Interviewer: The target is the glycerol-3-phosphate regulon repressor from Pseudomonadota, possibly just one domain.

Target sequence: MKAGDAIVLDAGTTMIELARQITHLPLRVITSDLHIALFLSEFKQIEVTIIGGRIDDSSQSCIGDHGRRLLQTIWPDLAFVSCNGWDLEKGITAPTEEKAALKRDLMANARRRILLADSSKYGAWSLFNIAPLASLTDIVTDAHLPDKTREALETLSPQLIIAD

Starting minibinder: MSESAILYILAMIYGILAENGPDDEEEVEENIEEIKEAIEEMEENGDEAGKKFLEKFVKKLEERLRKLKKR

The two are predicted to dock like this:
Amino acid sequence: MKAGDAIVLDAGTTMIELARQITHLPLRVITSDLHIALFLSEFKQIEVTIIGGRIDDSSQSCIGDHGRRLLQTIWPDLAFVSCNGWDLEKGITAPTEEKAALKRDLMANARRRILLADSSKYGAWSLFNIAPLASLTDIVTDAHLPDKTREALETLSPQLIIAD
Amino acid sequence: MSESAILYILAMIYGILAENGPDDEEEVEENIEEIKEAIEEMEENGDEAGKKFLEKFVKKLEERLRKLKKR
């Protein structure tokens, strides 16, 4: 049996931009971001589940073990995540252990795990690993990615999408 | 986020909905037209990989639309 309508949205302005584009669609949206959850909750075709827990002041999103336990019980179709840095060797990373752990669990059970990351953050990293790049199914980035980097990424299993 | 990134992502979402999504013919038709416009832009810019990727989702949505019209 196929779920067909469940997506996870990470926190951040990129994810808020995406949320504005799906308001008419009959989706089940799971998110840790307070702004996304409040915004989407006003659209009757969308069922919103907020991943609860302690609010991280800098992102106004929930972190901590409570939300991670919820994520371990669901099987989303798509998970869209962002990161503070991404790199061939270091993978995707985040600046705090709690953010890294939550982002890892946002993706863990999803059929497709999609990184949305701009090229300016390639080769940068923060202290905590979220996941290796090979564990993703898709990477969406932009055309400013250098040709050498693009070629190296194309040898990996994720589908690389250059958007301009 | 660029417009082409948004359209790629919407095509993924439309793909999962095409198999289990709502029965609103007009909404499906609008989504098809939006993706077709993105395909034309990709063709004009020489983005053959992006074009072929979106064409798969258009075909799935068109099949669903035909099923909806038979109801």

All structures and binding effects here are computed, and would need confirming by experiment.

The first candidate changes binder serine 2 to alanine and isoleucine 13 to threonine. Ser2 grazes target Ala163 and Asp164; Ile13 rests against target Leu27 and Phe80. Harmful or helpful?

Designer: Harmful, by prediction, with no reliable pose. Threonine may be too small and polar for that hydrophobic patch, though the mutations aren't separated.

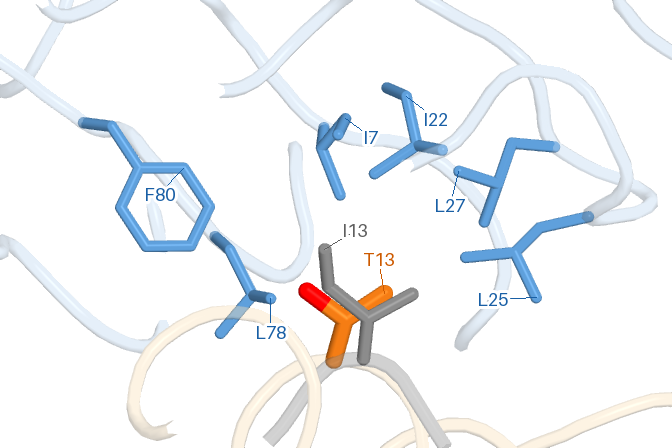
Isoleucine 13 (gray) to threonine (orange), with target residues including Leu27 and Phe80 in blue. The close-ups each come from a single predicted structure, whose polar contacts are dashed; the text follows the consensus of the predictions, so the two can differ.

Interviewer: How do serine 2 to asparagine, isoleucine 16 to leucine, leucine 17 to lysine and glutamate 27 to alanine look? Ile16 meets target Asp77 and Leu78, Leu17 covers target Asp5 and Leu25 through Leu27, and the others make glancing contact.

Designer: Poor; predicted binding deteriorates. Without a trustworthy pose, I can't assign blame.

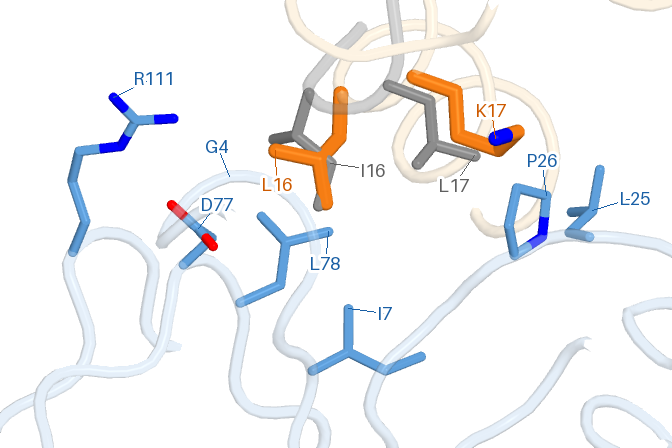
Leucine 17 to lysine and isoleucine 16 to leucine, near target Pro26 and Leu78.

Interviewer: Alanine 49 to threonine, in helix 3 without steady target contact, would impair recognition. True?

Designer: Not true; modelled recognition holds steady. Threonine finds no lasting partner either, and the parent stays.

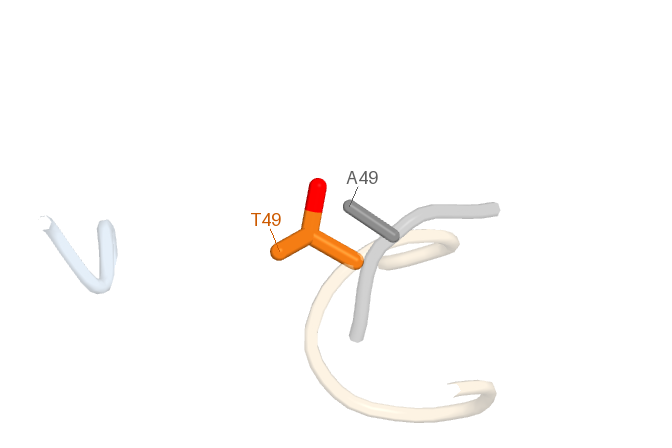
Alanine 49 to threonine, with no target residue close enough to draw.

Interviewer: Should serine 4 to lysine go into affinity maturation? This helix 1 serine hydrogen-bonds to target Asp164's backbone.

Designer: Yes; it's predicted to boost binding and joins the parent. Lysine lies against target Ala163, and its charge may suit the acidic chain end.

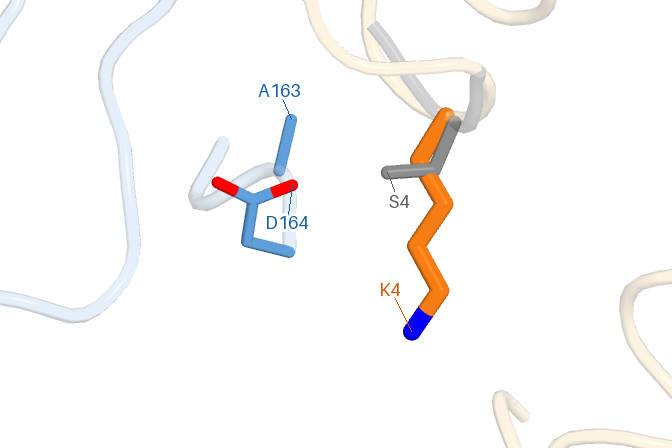
Serine 4 to lysine, beside target Ala163 and Asp164.

Interviewer: Next come lysine 4 to asparagine, tyrosine 14 to lysine, leucine 17 to methionine and glutamate 19 to arginine. Lys4 touches target Ala163, Tyr14 and Leu17 share target Leu25, and Glu19 pairs with target Arg111. Helpful or harmful?

Designer: Very harmful in the model, leaving no dependable pose. Lost packing and repulsion from target Arg111 could both contribute.

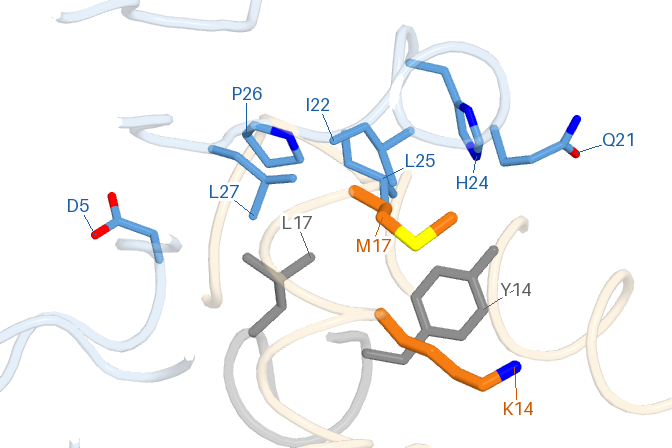
Leucine 17 to methionine and tyrosine 14 to lysine, overlaid on the parent's pose near target Leu25.

Interviewer: How does isoleucine 16 to methionine look? The isoleucine contacts target Gly4, Asp5, Asp77 and Leu78.

Designer: Unremarkable, with computed binding about unchanged. Methionine keeps those neighbours and reaches target Ile7, but isn't adopted.

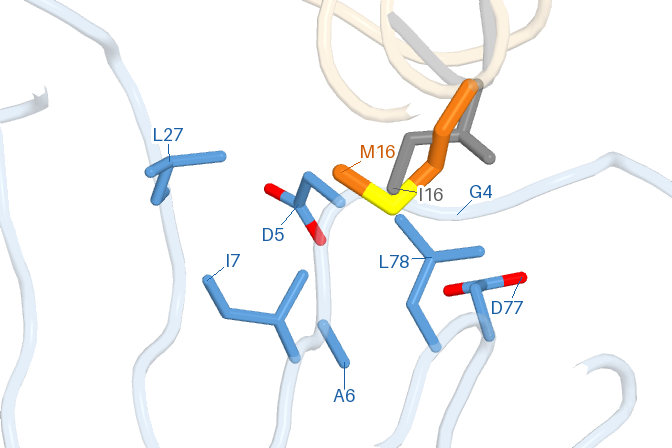
Isoleucine 16 to methionine, near target Ile7 and Leu78.

Interviewer: Isoleucine 9 to glycine with leucine 17 to lysine would impair recognition. True? Ile9 sits against target Leu18, Phe80 and Leu116, and Leu17 beside target Asp5 and Pro26.

Designer: Not true; predicted recognition improves, making this the parent. Lys17 forms a salt bridge with target Asp5 and hydrogen-bonds to target Pro26's backbone, while Gly9 keeps little contact. Those bonds may help, but this lysine also appeared in a losing candidate, so context seems to matter.

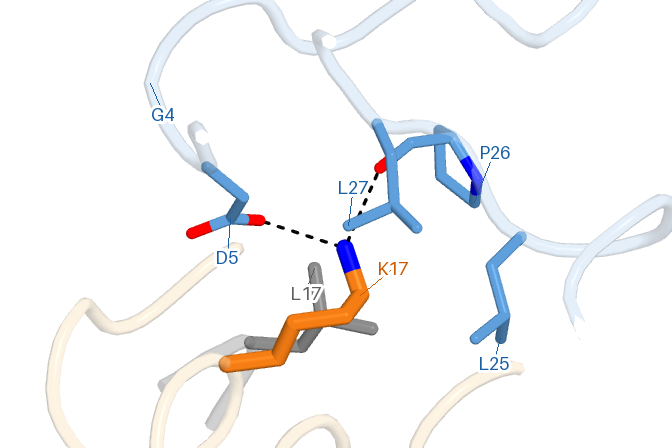
Leucine 17 to lysine, near target Asp5 and Pro26.

Interviewer: Should lysine 17 to arginine go forward, given the lysine's bonds to target Asp5 and Pro26?

Designer: No; it's expected to undermine binding severely. No convincing pose emerges, so keeping the charge apparently isn't enough.

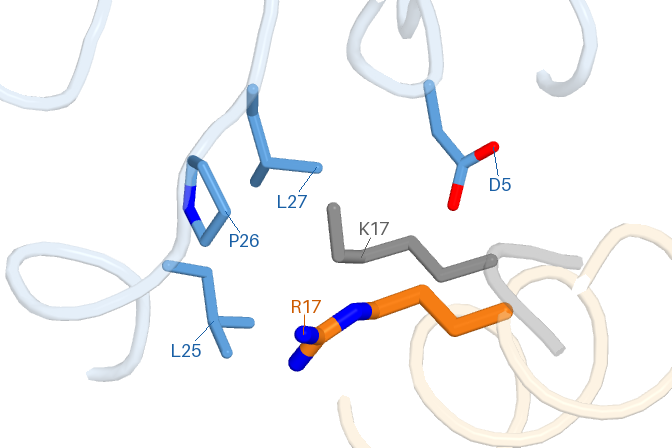
Lysine 17 to arginine, near target Asp5 and Pro26.

Interviewer: Binder Asn20 hydrogen-bonds to target Asp5, Asp77 and Arg111. Is asparagine 20 to arginine harmful or helpful?

Designer: Predicted to be very harmful, with the pose uncertain. Arginine may be too long for that polar network, and could repel target Arg111.

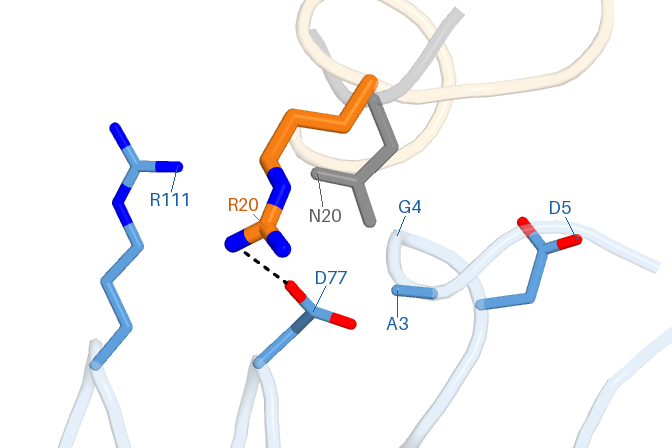
Asparagine 20 to arginine, among target Asp5, Asp77 and Arg111.

Interviewer: How do isoleucine 13 to phenylalanine and aspartate 24 to tryptophan look? Ile13 nestles among target Ile7, Leu18, Leu27, Leu78 and Phe80; loop residue Asp24 has no steady partner.

Designer: Very poor; modelled binding deteriorates sharply, without a reliable pose. The phenyl ring may crowd the patch, though tryptophan could share the blame.

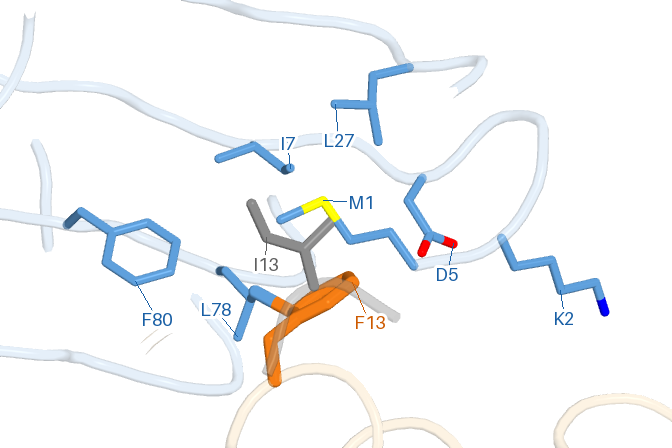
Isoleucine 13 to phenylalanine, near target Ile7, Leu27 and Phe80.

Interviewer: Take isoleucine 16 to methionine, lysine 17 to arginine, valine 28 to leucine and alanine 49 to threonine. Ile16 touches target Asp77 and Leu78, Lys17 bonds to target Asp5 and Pro26, and the others lack steady contacts. Recognition would suffer: true?

Designer: Not true; it's predicted to improve, and all four carry forward. Met16 adds target Asp5 and Ile7, Arg17 keeps lysine's bonds, Thr49 hydrogen-bonds to target Asp164's backbone, and Leu28 stays off the interface. Singly, methionine and threonine were neutral on earlier parents and arginine was much worse; the contacts don't explain the reversal.

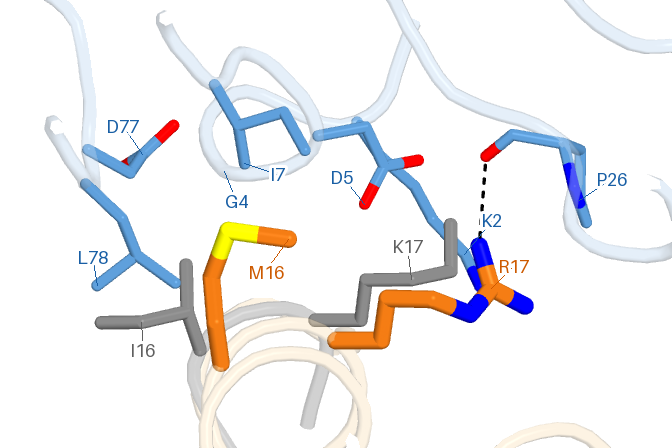
Lysine 17 to arginine and isoleucine 16 to methionine, near target Asp5 and Ile7.

Interviewer: Should aspartate 47 to alanine, in a loop without stable target contact, go into affinity maturation?

Designer: Yes; computed binding rises greatly, giving a new parent. Alanine only brushes target Asp164, but binder Glu48 and Thr49 gain backbone-to-backbone hydrogen bonds with it, and Thr49 also bonds to target Ile162's backbone. Removing a negative charge probably lets the acidic tail settle closer.

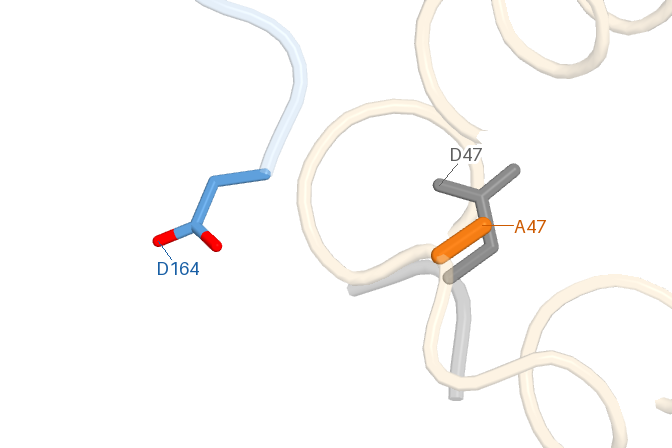
Aspartate 47 to alanine, beside target Asp164.

Interviewer: Is glycine 21 to alanine, in a loop skimming target Lys2, harmful or helpful?

Designer: Helpful in the prediction, so it's kept. The contacts are unchanged and offer no explanation; perhaps alanine stiffens the loop.

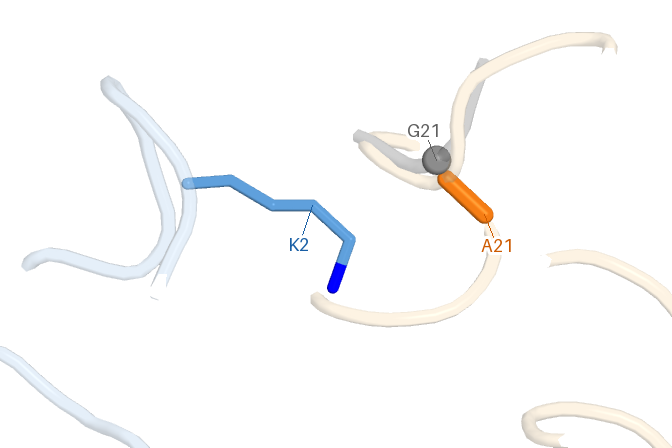
Glycine 21 to alanine, beside target Lys2.

Interviewer: How does glutamate 19 to tyrosine look, given glutamate's salt bridge to target Arg111?

Designer: Unremarkable; expected binding is similar, and the parent stands. Tyrosine leans on that arginine, possibly compensating for the lost bridge.

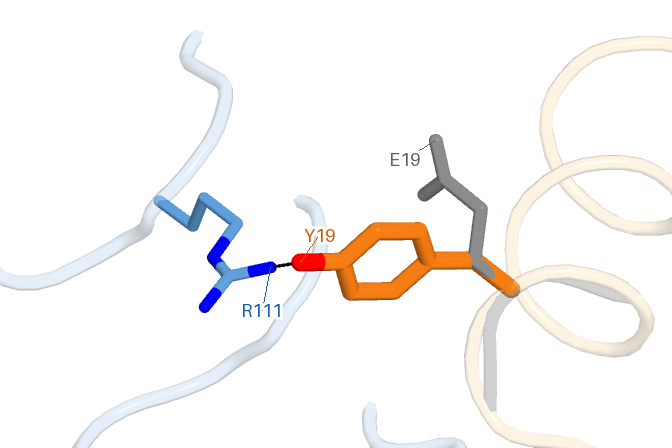
Glutamate 19 to tyrosine, beside target Arg111.

Interviewer: Glutamate 27 to valine, where helix 2 grazes target Lys2, would impair recognition. True?

Designer: Not true; predicted recognition stays steady. Valine loses that apparently dispensable contact and isn't kept.

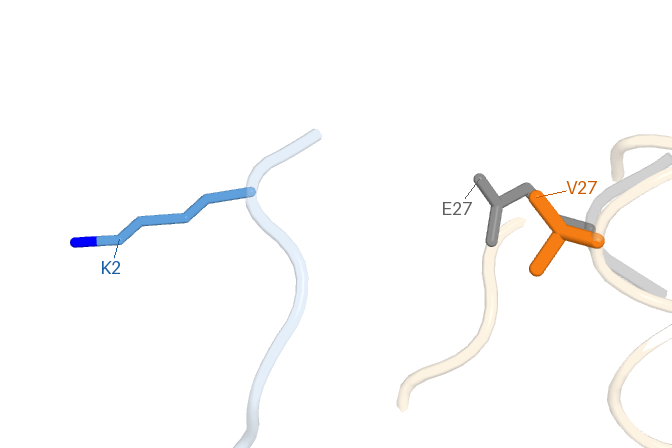
Glutamate 27 to valine, near target Lys2.

Interviewer: Should tyrosine 8 to methionine with glutamate 19 to tryptophan go forward? Tyr8 covers target Val140 and Ile161, and Glu19 pairs with target Arg111.

Designer: Optional; modelled binding seems unaffected, so the parent remains. Methionine covers the same hydrophobic pair, while tryptophan makes no steady contact, suggesting the bridge isn't essential.

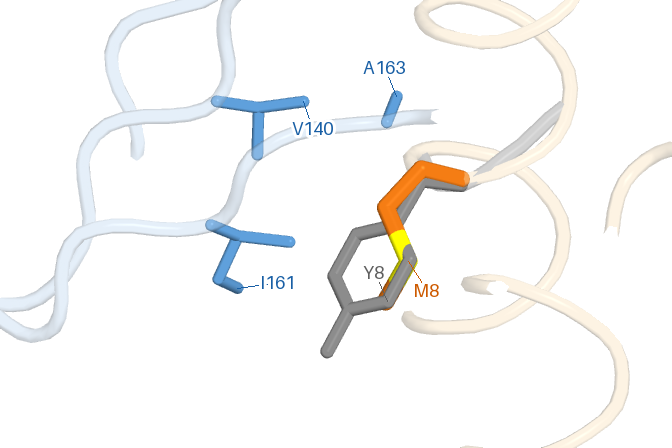
Tyrosine 8 to methionine, near target Val140 and Ile161.

Interviewer: Is glutamate 41 to lysine harmful or helpful? This helix 2 glutamate just reaches target Gln21.

Designer: Neither; the prediction is roughly neutral, and it isn't adopted. Lysine hydrogen-bonds to that glutamine, but competition from water may limit the benefit.

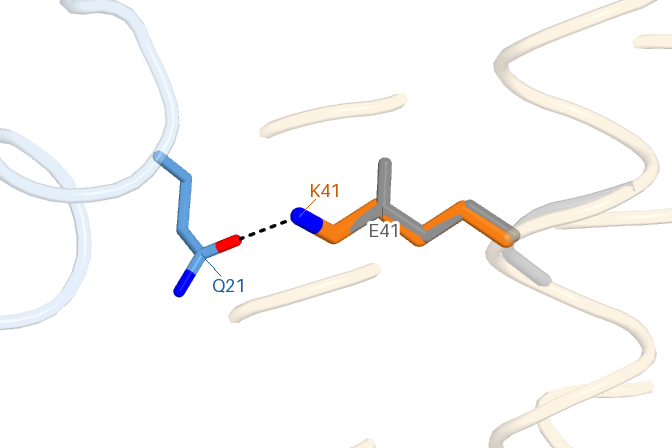
Glutamate 41 to lysine, beside target Gln21.

Interviewer: Which design is best overall?

Designer: The parent that gained Ala21, predicted to bind far better than the start. It also carries Lys4, Gly9, Met16, Arg17, Leu28, Ala47 and Thr49.

Final sequence: MSEKAILYGLAMIYGMRAENAPDDEEELEENIEEIKEAIEEMEENGAETGKKFLEKFVKKLEERLRKLKKR

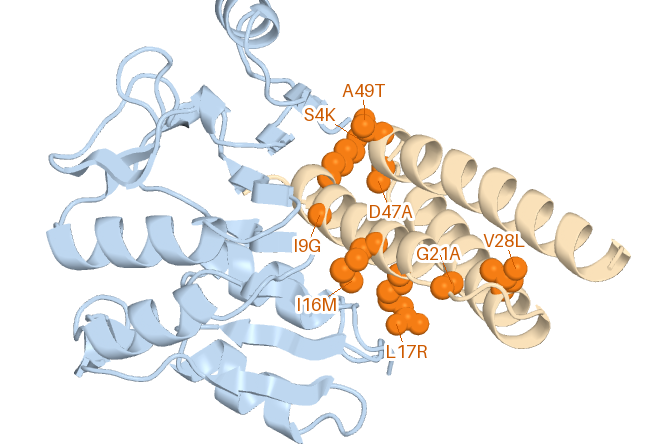
The final complex, with the target pale blue, the binder pale orange and mutated side chains as orange spheres.

Interviewer: What does this target want from a binder?

Designer: The predictions favor a hydrophobic face on helix 1: Ile13 against target Leu27 and Phe80, methionine or isoleucine at 16 by target Leu78, and tyrosine or methionine at 8 over target Val140 and Ile161. Beside target Asp5, they favor compact, polar Asn20 and a positive residue at 17, though lysine and arginine each succeed only in certain combinations.

At the target's acidic tail, they favor binder Lys4, uncharged Ala47 and backbone hydrogen bonds from positions 48 and 49. Alanine is preferred to glycine at binder position 21, while 19, 27 and 41 tolerate some change. They discourage arginine at 20 and aspartate at 47 and, less certainly because other mutations came along, threonine or phenylalanine at 13.